# Designing a nanobody against a phosphotyrosine protein phosphatase

The target is a phosphotyrosine protein phosphatase I domain-containing protein from a Syntrophobacteraceae bacterium.

Target sequence: MDEVQRKILFVCYGNACRSIMAEALARHYLGSSIQAASAGIAPLGHIPENTLLVLEELEVPSMGLHSKSIDAVPLDRFDCIINLSDMPLQAFIPRRFHDKVVDCHIQDPFGGSLDTYRKTRDLIEQVITNKLSGW

Starting nanobody, numbered sequentially along the chain: EVQLVESGGGLVQAGGSLRLSCAASGSTDGIEIMRWYRQAPGKQRELVASIDDEGIIYYVDSVKGRFTISRDNAENTLYLQMNSLKPEDTAVYYCWDIVDGPDIKTYWGQGTQVTVSS

Every structure and outcome here is a computed prediction, not a measurement.

## 1. E32→T + I104→V

What happens when the binder's E32 in CDR1 and I104 in CDR3 both shrink? Predicted binding is reduced. In the parent, E32 lies against target P94 and R95, forming a salt bridge with R95 and a hydrogen bond to its backbone, while I104 rests on target P94, R96 and F97. The new design has no reliable pose. Lost charge or lost nonpolar surface could be responsible.

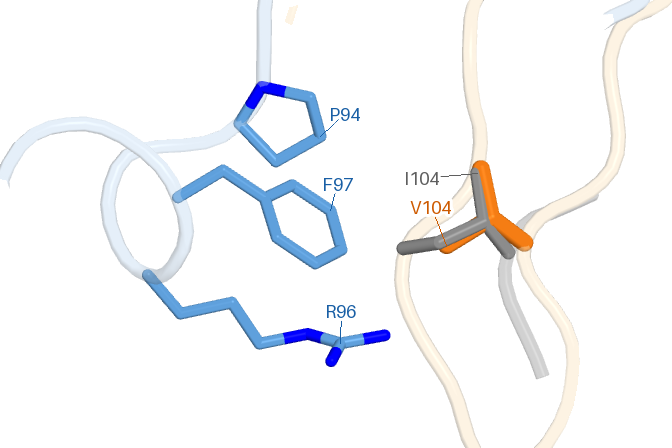
I104→V near target P94, R96 and F97, with the old side chain gray, the new one orange and target residues blue. These views use one predicted model apiece and draw its polar contacts as dashes; the text goes by what most predictions agree on, which may be fewer bonds.

## 2. S50→W

How does tryptophan fare at position 50 in CDR2? The modelled interface deteriorates sharply. The parent's small serine sits against target F92, and with tryptophan no dependable pose emerges. Aromatic rings often pack well together, but there is probably too little room here.

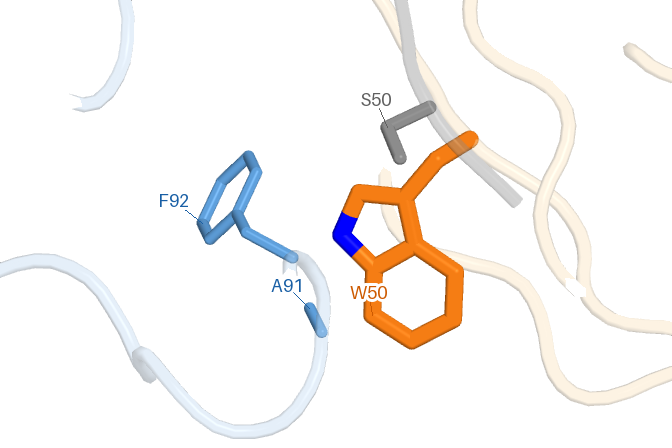
S50→W beside target A91 and F92.

## 3. S50→Y

What about tyrosine at the same position? Predicted binding is again reduced, though less severely. Serine's contact with target F92 gives way to an uncertain pose, so both rings suggest a tight space. The starting design remains the parent.

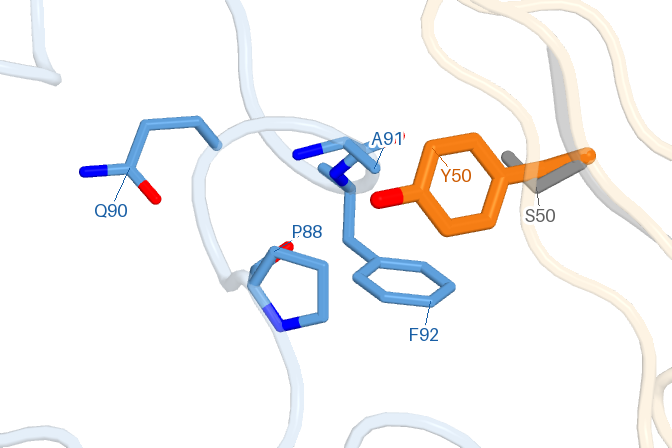
S50→Y, laid onto the parent's pose, near target P88, Q90, A91 and F92.

## 4. R35→H + I98→L

What follows from histidine at 35 in CDR1 and leucine at 98 in CDR3? The modelled interface improves greatly, and this design becomes the parent. R35 had a salt bridge with target D71 and a hydrogen bond to the backbone of F92. H35 still lies against F92 but bonds to the backbone of A91 instead. L98 covers target P94, as isoleucine did.

Elsewhere, binder I33 gains contact with A91, E32 loses its salt bridge with R95, and Y58 leaves F92. These contacts do not readily explain the gain, and neither mutation can take the credit alone.

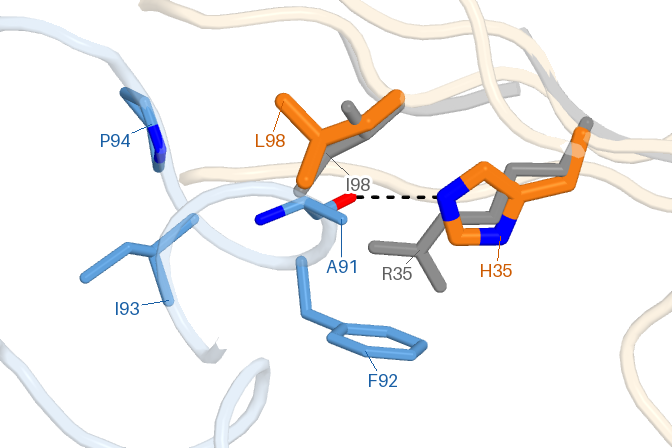
R35→H + I98→L near target A91, F92, I93 and P94, with the old binder laid onto the new pose.

## 5. D53→Q + E54→D

Can CDR2 take a neutral amide at 53 and a shorter acid at 54? Predicted binding is greatly reduced. In the parent, both acids form salt bridges with target R95, and E54 also packs against it. The new design cannot be placed with confidence. Removing one charge and pulling back the other plausibly disrupts this pairing.

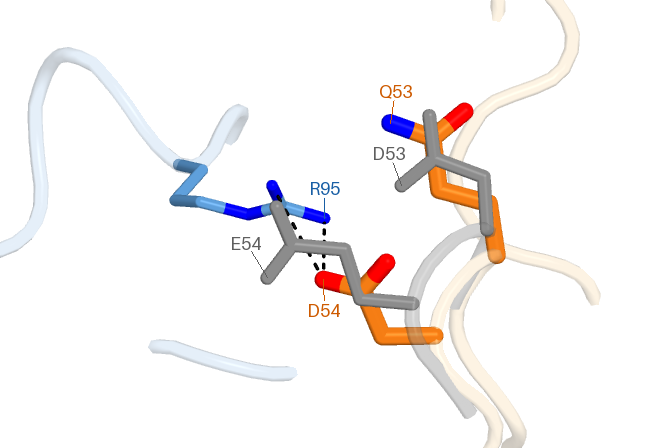
D53→Q + E54→D beside target R95.

## 6. D53→Q + I104→L

And if glutamine at 53 comes with leucine at 104 instead? Again the modelled interface deteriorates badly. The parent's D53 pairs with target R95 and its I104 rests on P94 and F97, but the new pose is unresolved. The shared loss of D53's charge is a likely cause, although leucine's different branching may also matter.

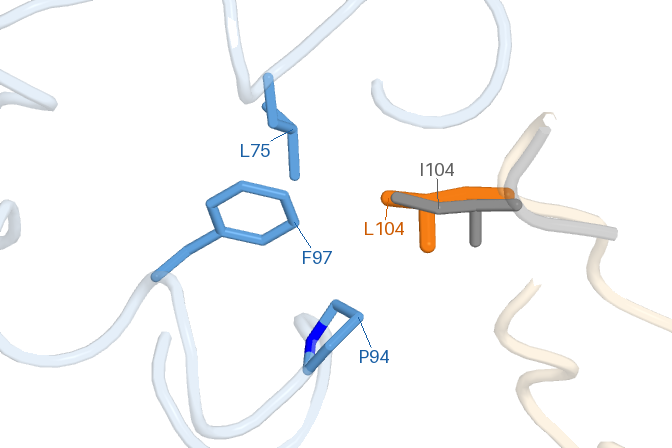
I104→L near target L75, P94 and F97.

## 7. S50→K + D53→N

What do lysine at 50 and asparagine at 53 do to CDR2? Predicted binding is far below the parent's. S50 only grazed target A91, while D53 had its salt bridge with R95, and no trustworthy pose replaces that arrangement. Asparagine keeps aspartate's size but lacks its charge, and lysine brings bulk and positive charge to a seemingly cramped spot. Either could do harm.

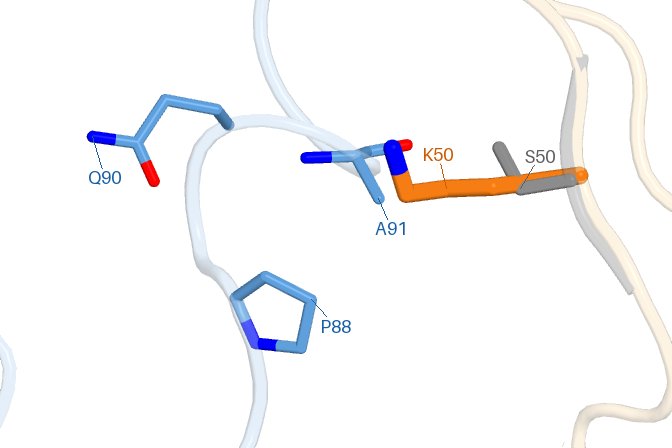
S50→K, laid onto the parent's pose, near target P88, Q90 and A91.

## 8. D52→S + Y58→G

What comes of trimming CDR2 at both 52 and 58? Predicted binding is improved, and both mutations are carried forward. D52 had a salt bridge with target R95, whereas serine just brushes Q90 and A91. Y58 lay against target P88, whereas glycine only skims M87, P88 and A91.

Binder E32 regains its salt bridge with R95, S50 settles against F92, and I56 meets P88. E32 also leaves P94, and H35 loses its hydrogen bond to A91. Smaller residues may let the binder seat itself better, though their separate effects are unknown.

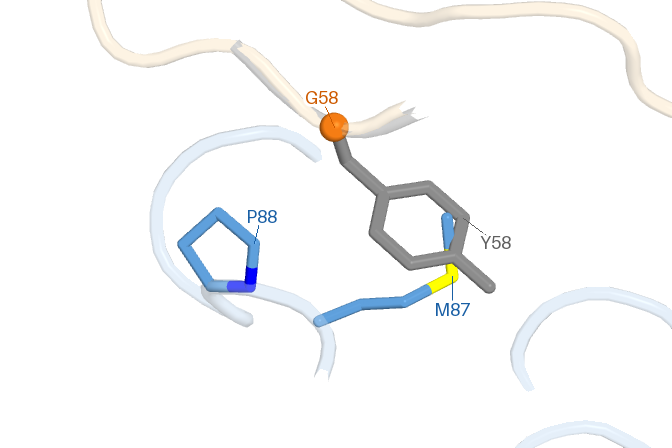
Y58→G near target M87 and P88, with the old binder laid onto the new pose.

## 9. G58→A

Does one methyl group at position 58 make a difference? It does: the modelled interface improves, making this the parent. Where glycine made only glancing contacts, alanine packs against target P88 and F92. The methyl probably fills a small nonpolar gap, and alanine may also steady the binder's backbone.

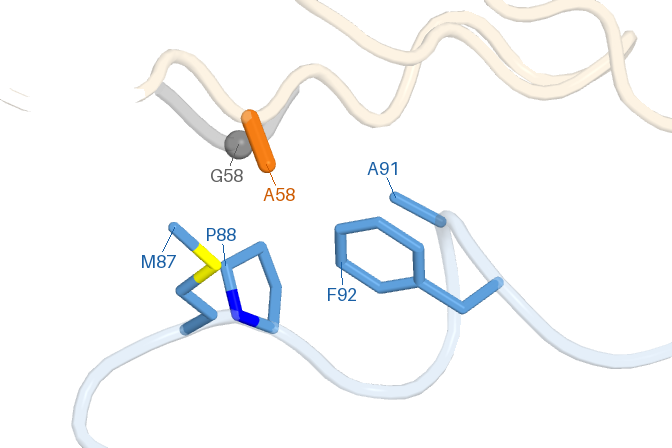
G58→A among target M87, P88, A91 and F92.

## 10. H35→R

What if position 35 returns to arginine? Predicted binding is improved, and the mutation stays. Histidine simply lay against target F92. The longer, positively charged arginine restores the salt bridge with D71 and the hydrogen bond to F92's backbone, which likely explains the gain. This hints that I98→L drove the improvement in design 4, but CDR2 has changed since then, so the point is unsettled.

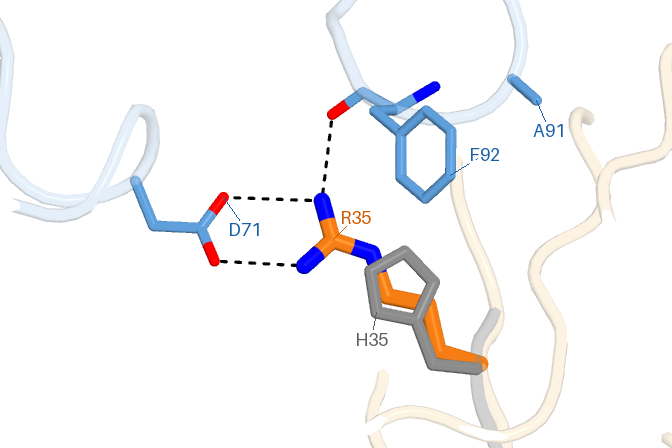
H35→R near target D71, A91 and F92.

## 11. I33→V + A58→Y

How does valine at 33 in CDR1 combine with tyrosine back at 58? The modelled interface deteriorates. V33 touches target F92 and I93, as isoleucine did. Tyrosine keeps alanine's contact with F92 but trades P88 for Y13 and M87. Binder D53 now packs against R95, while E54 loses its salt bridge there. The large ring may shift CDR2 unfavorably, though the smaller valine could share the blame.

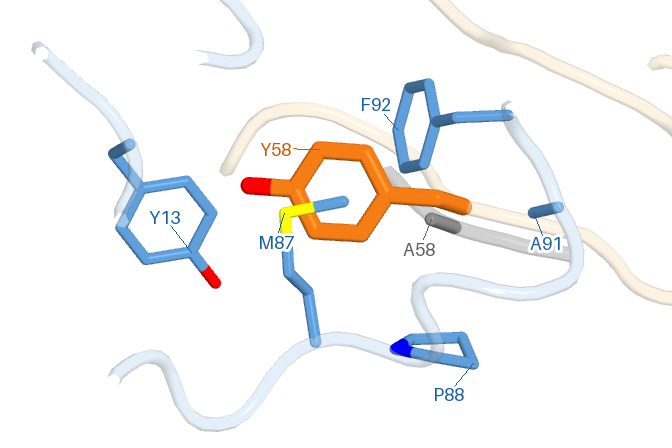
A58→Y among target Y13, M87, P88, A91 and F92.

## 12. R35→Q + Y59→W

What is the effect of glutamine at 35 together with tryptophan at 59 in CDR2? Predicted binding is reduced. Glutamine only grazes target A91 and F92, giving up arginine's salt bridge with D71 and hydrogen bond to F92's backbone. Position 59 scarcely reaches target M87 with either ring, so the loss of arginine is the likelier cause.

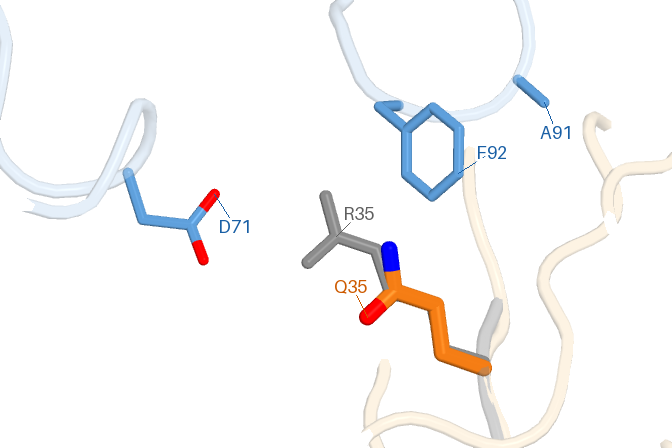
R35→Q near target D71, A91 and F92.

## 13. I56→L

Does it matter which isomer occupies position 56 in CDR2? Predicted binding is essentially unchanged, and the parent stays. Isoleucine covers target P88, Q90 and A91, while leucine keeps only Q90 and A91. Binder E54 also stops packing against R95. The position appears to tolerate either nonpolar shape.

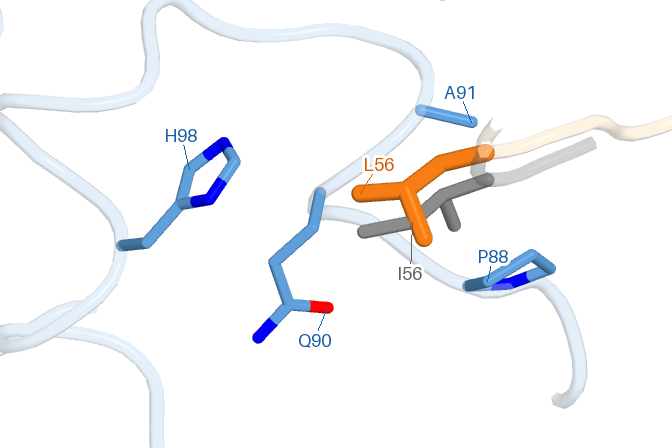
I56→L near target P88, Q90, A91 and H98.

## 14. R35→S + I104→V

What results from serine at 35 and valine at 104? The modelled interface deteriorates. Serine makes no lasting target contact, so arginine's bonds to D71 and F92 vanish. Valine only brushes target P94 and R96, where isoleucine rested on P94 and F97. Both side chains seem too short, and their costs cannot be separated.

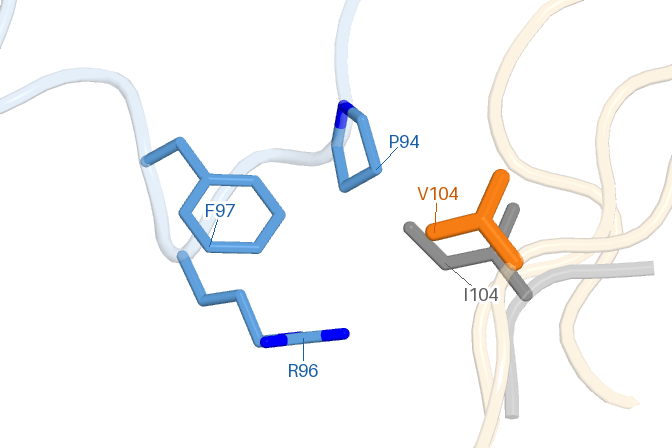
I104→V near target P94, R96 and F97.

## 15. I57→Y

How does an aromatic ring do at position 57 in CDR2? The modelled interface holds about level, and the mutation is not kept. Both isoleucine and tyrosine make only marginal contact with target P88 and A91, although binder A58 gains contact with M87. Position 57 probably lies too far toward the rim to matter much.

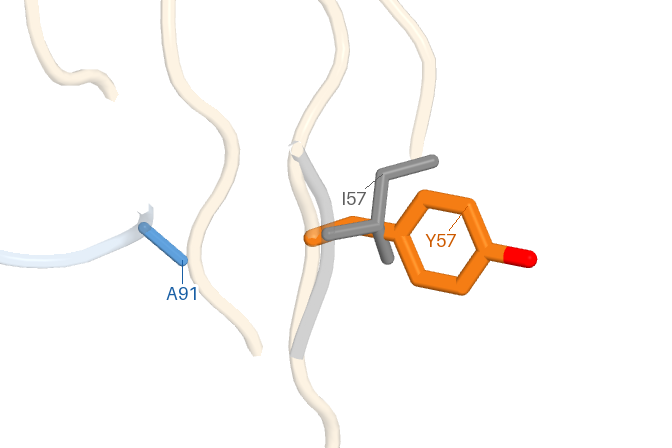
I57→Y beside target A91.

## 16. D100→G

What happens when position 100 in CDR3 loses its side chain? Predicted binding stays about the same, so the parent is retained. D100 lay against target P94 and R96 and formed a salt bridge with R96, which glycine hardly contacts. Binder G101 gains a backbone hydrogen bond to R96, while E32 stops packing against R95. The new bond may offset the lost salt bridge.

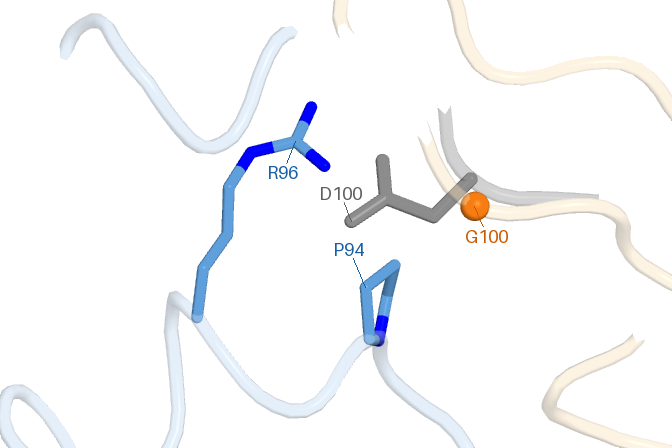
D100→G near target P94 and R96.

## What this target wants from a binder

The best design overall is design 10, which differs from the start by D52→S + Y58→A + I98→L. Its modelled interface is confident, and its predicted binding is greatly improved over the start.

Final sequence: EVQLVESGGGLVQAGGSLRLSCAASGSTDGIEIMRWYRQAPGKQRELVASISDEGIIAYVDSVKGRFTISRDNAENTLYLQMNSLKPEDTAVYYCWDLVDGPDIKTYWGQGTQVTVSS

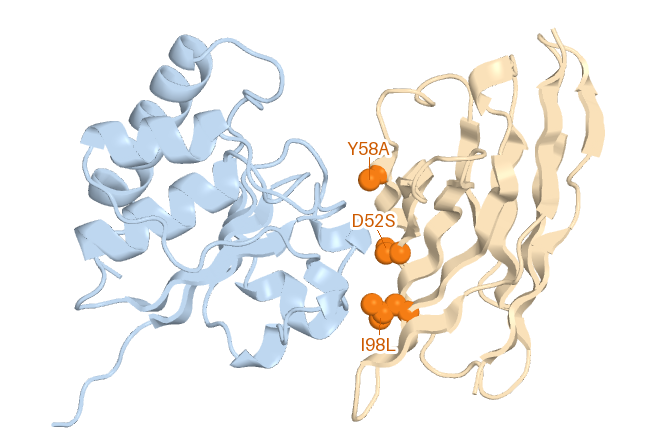
The final complex, with the target pale blue, the binder pale orange and side chains that differ from the start as orange spheres.

The predictions favor nonpolar cover for the target's stretch from P88 to F97. Binder I33, L47 and A58 gather around target F92, I56 lies over P88 to A91, and L98 and I104 cover P94. Position 50 does best as a small serine, which touches F92 and hydrogen bonds to the backbone of A91. At 58, alanine beats glycine, and the best design pairs it with serine at 52.

Around this patch, the models favor complementary charges. Acids at binder 32, 53 and 54 meet target R95, and arginine at 35 reaches target D71, against which binder W96 also packs. The acid at 100 appears dispensable, and positions 56 and 57 tolerate the swaps tried.

The predictions argue most directly against aromatic bulk at 50. They also caution against neutralizing D53, shortening E32 or E54, replacing I104, restoring tyrosine at 58, or putting glutamine or serine at 35, although each of these was tried only alongside another mutation.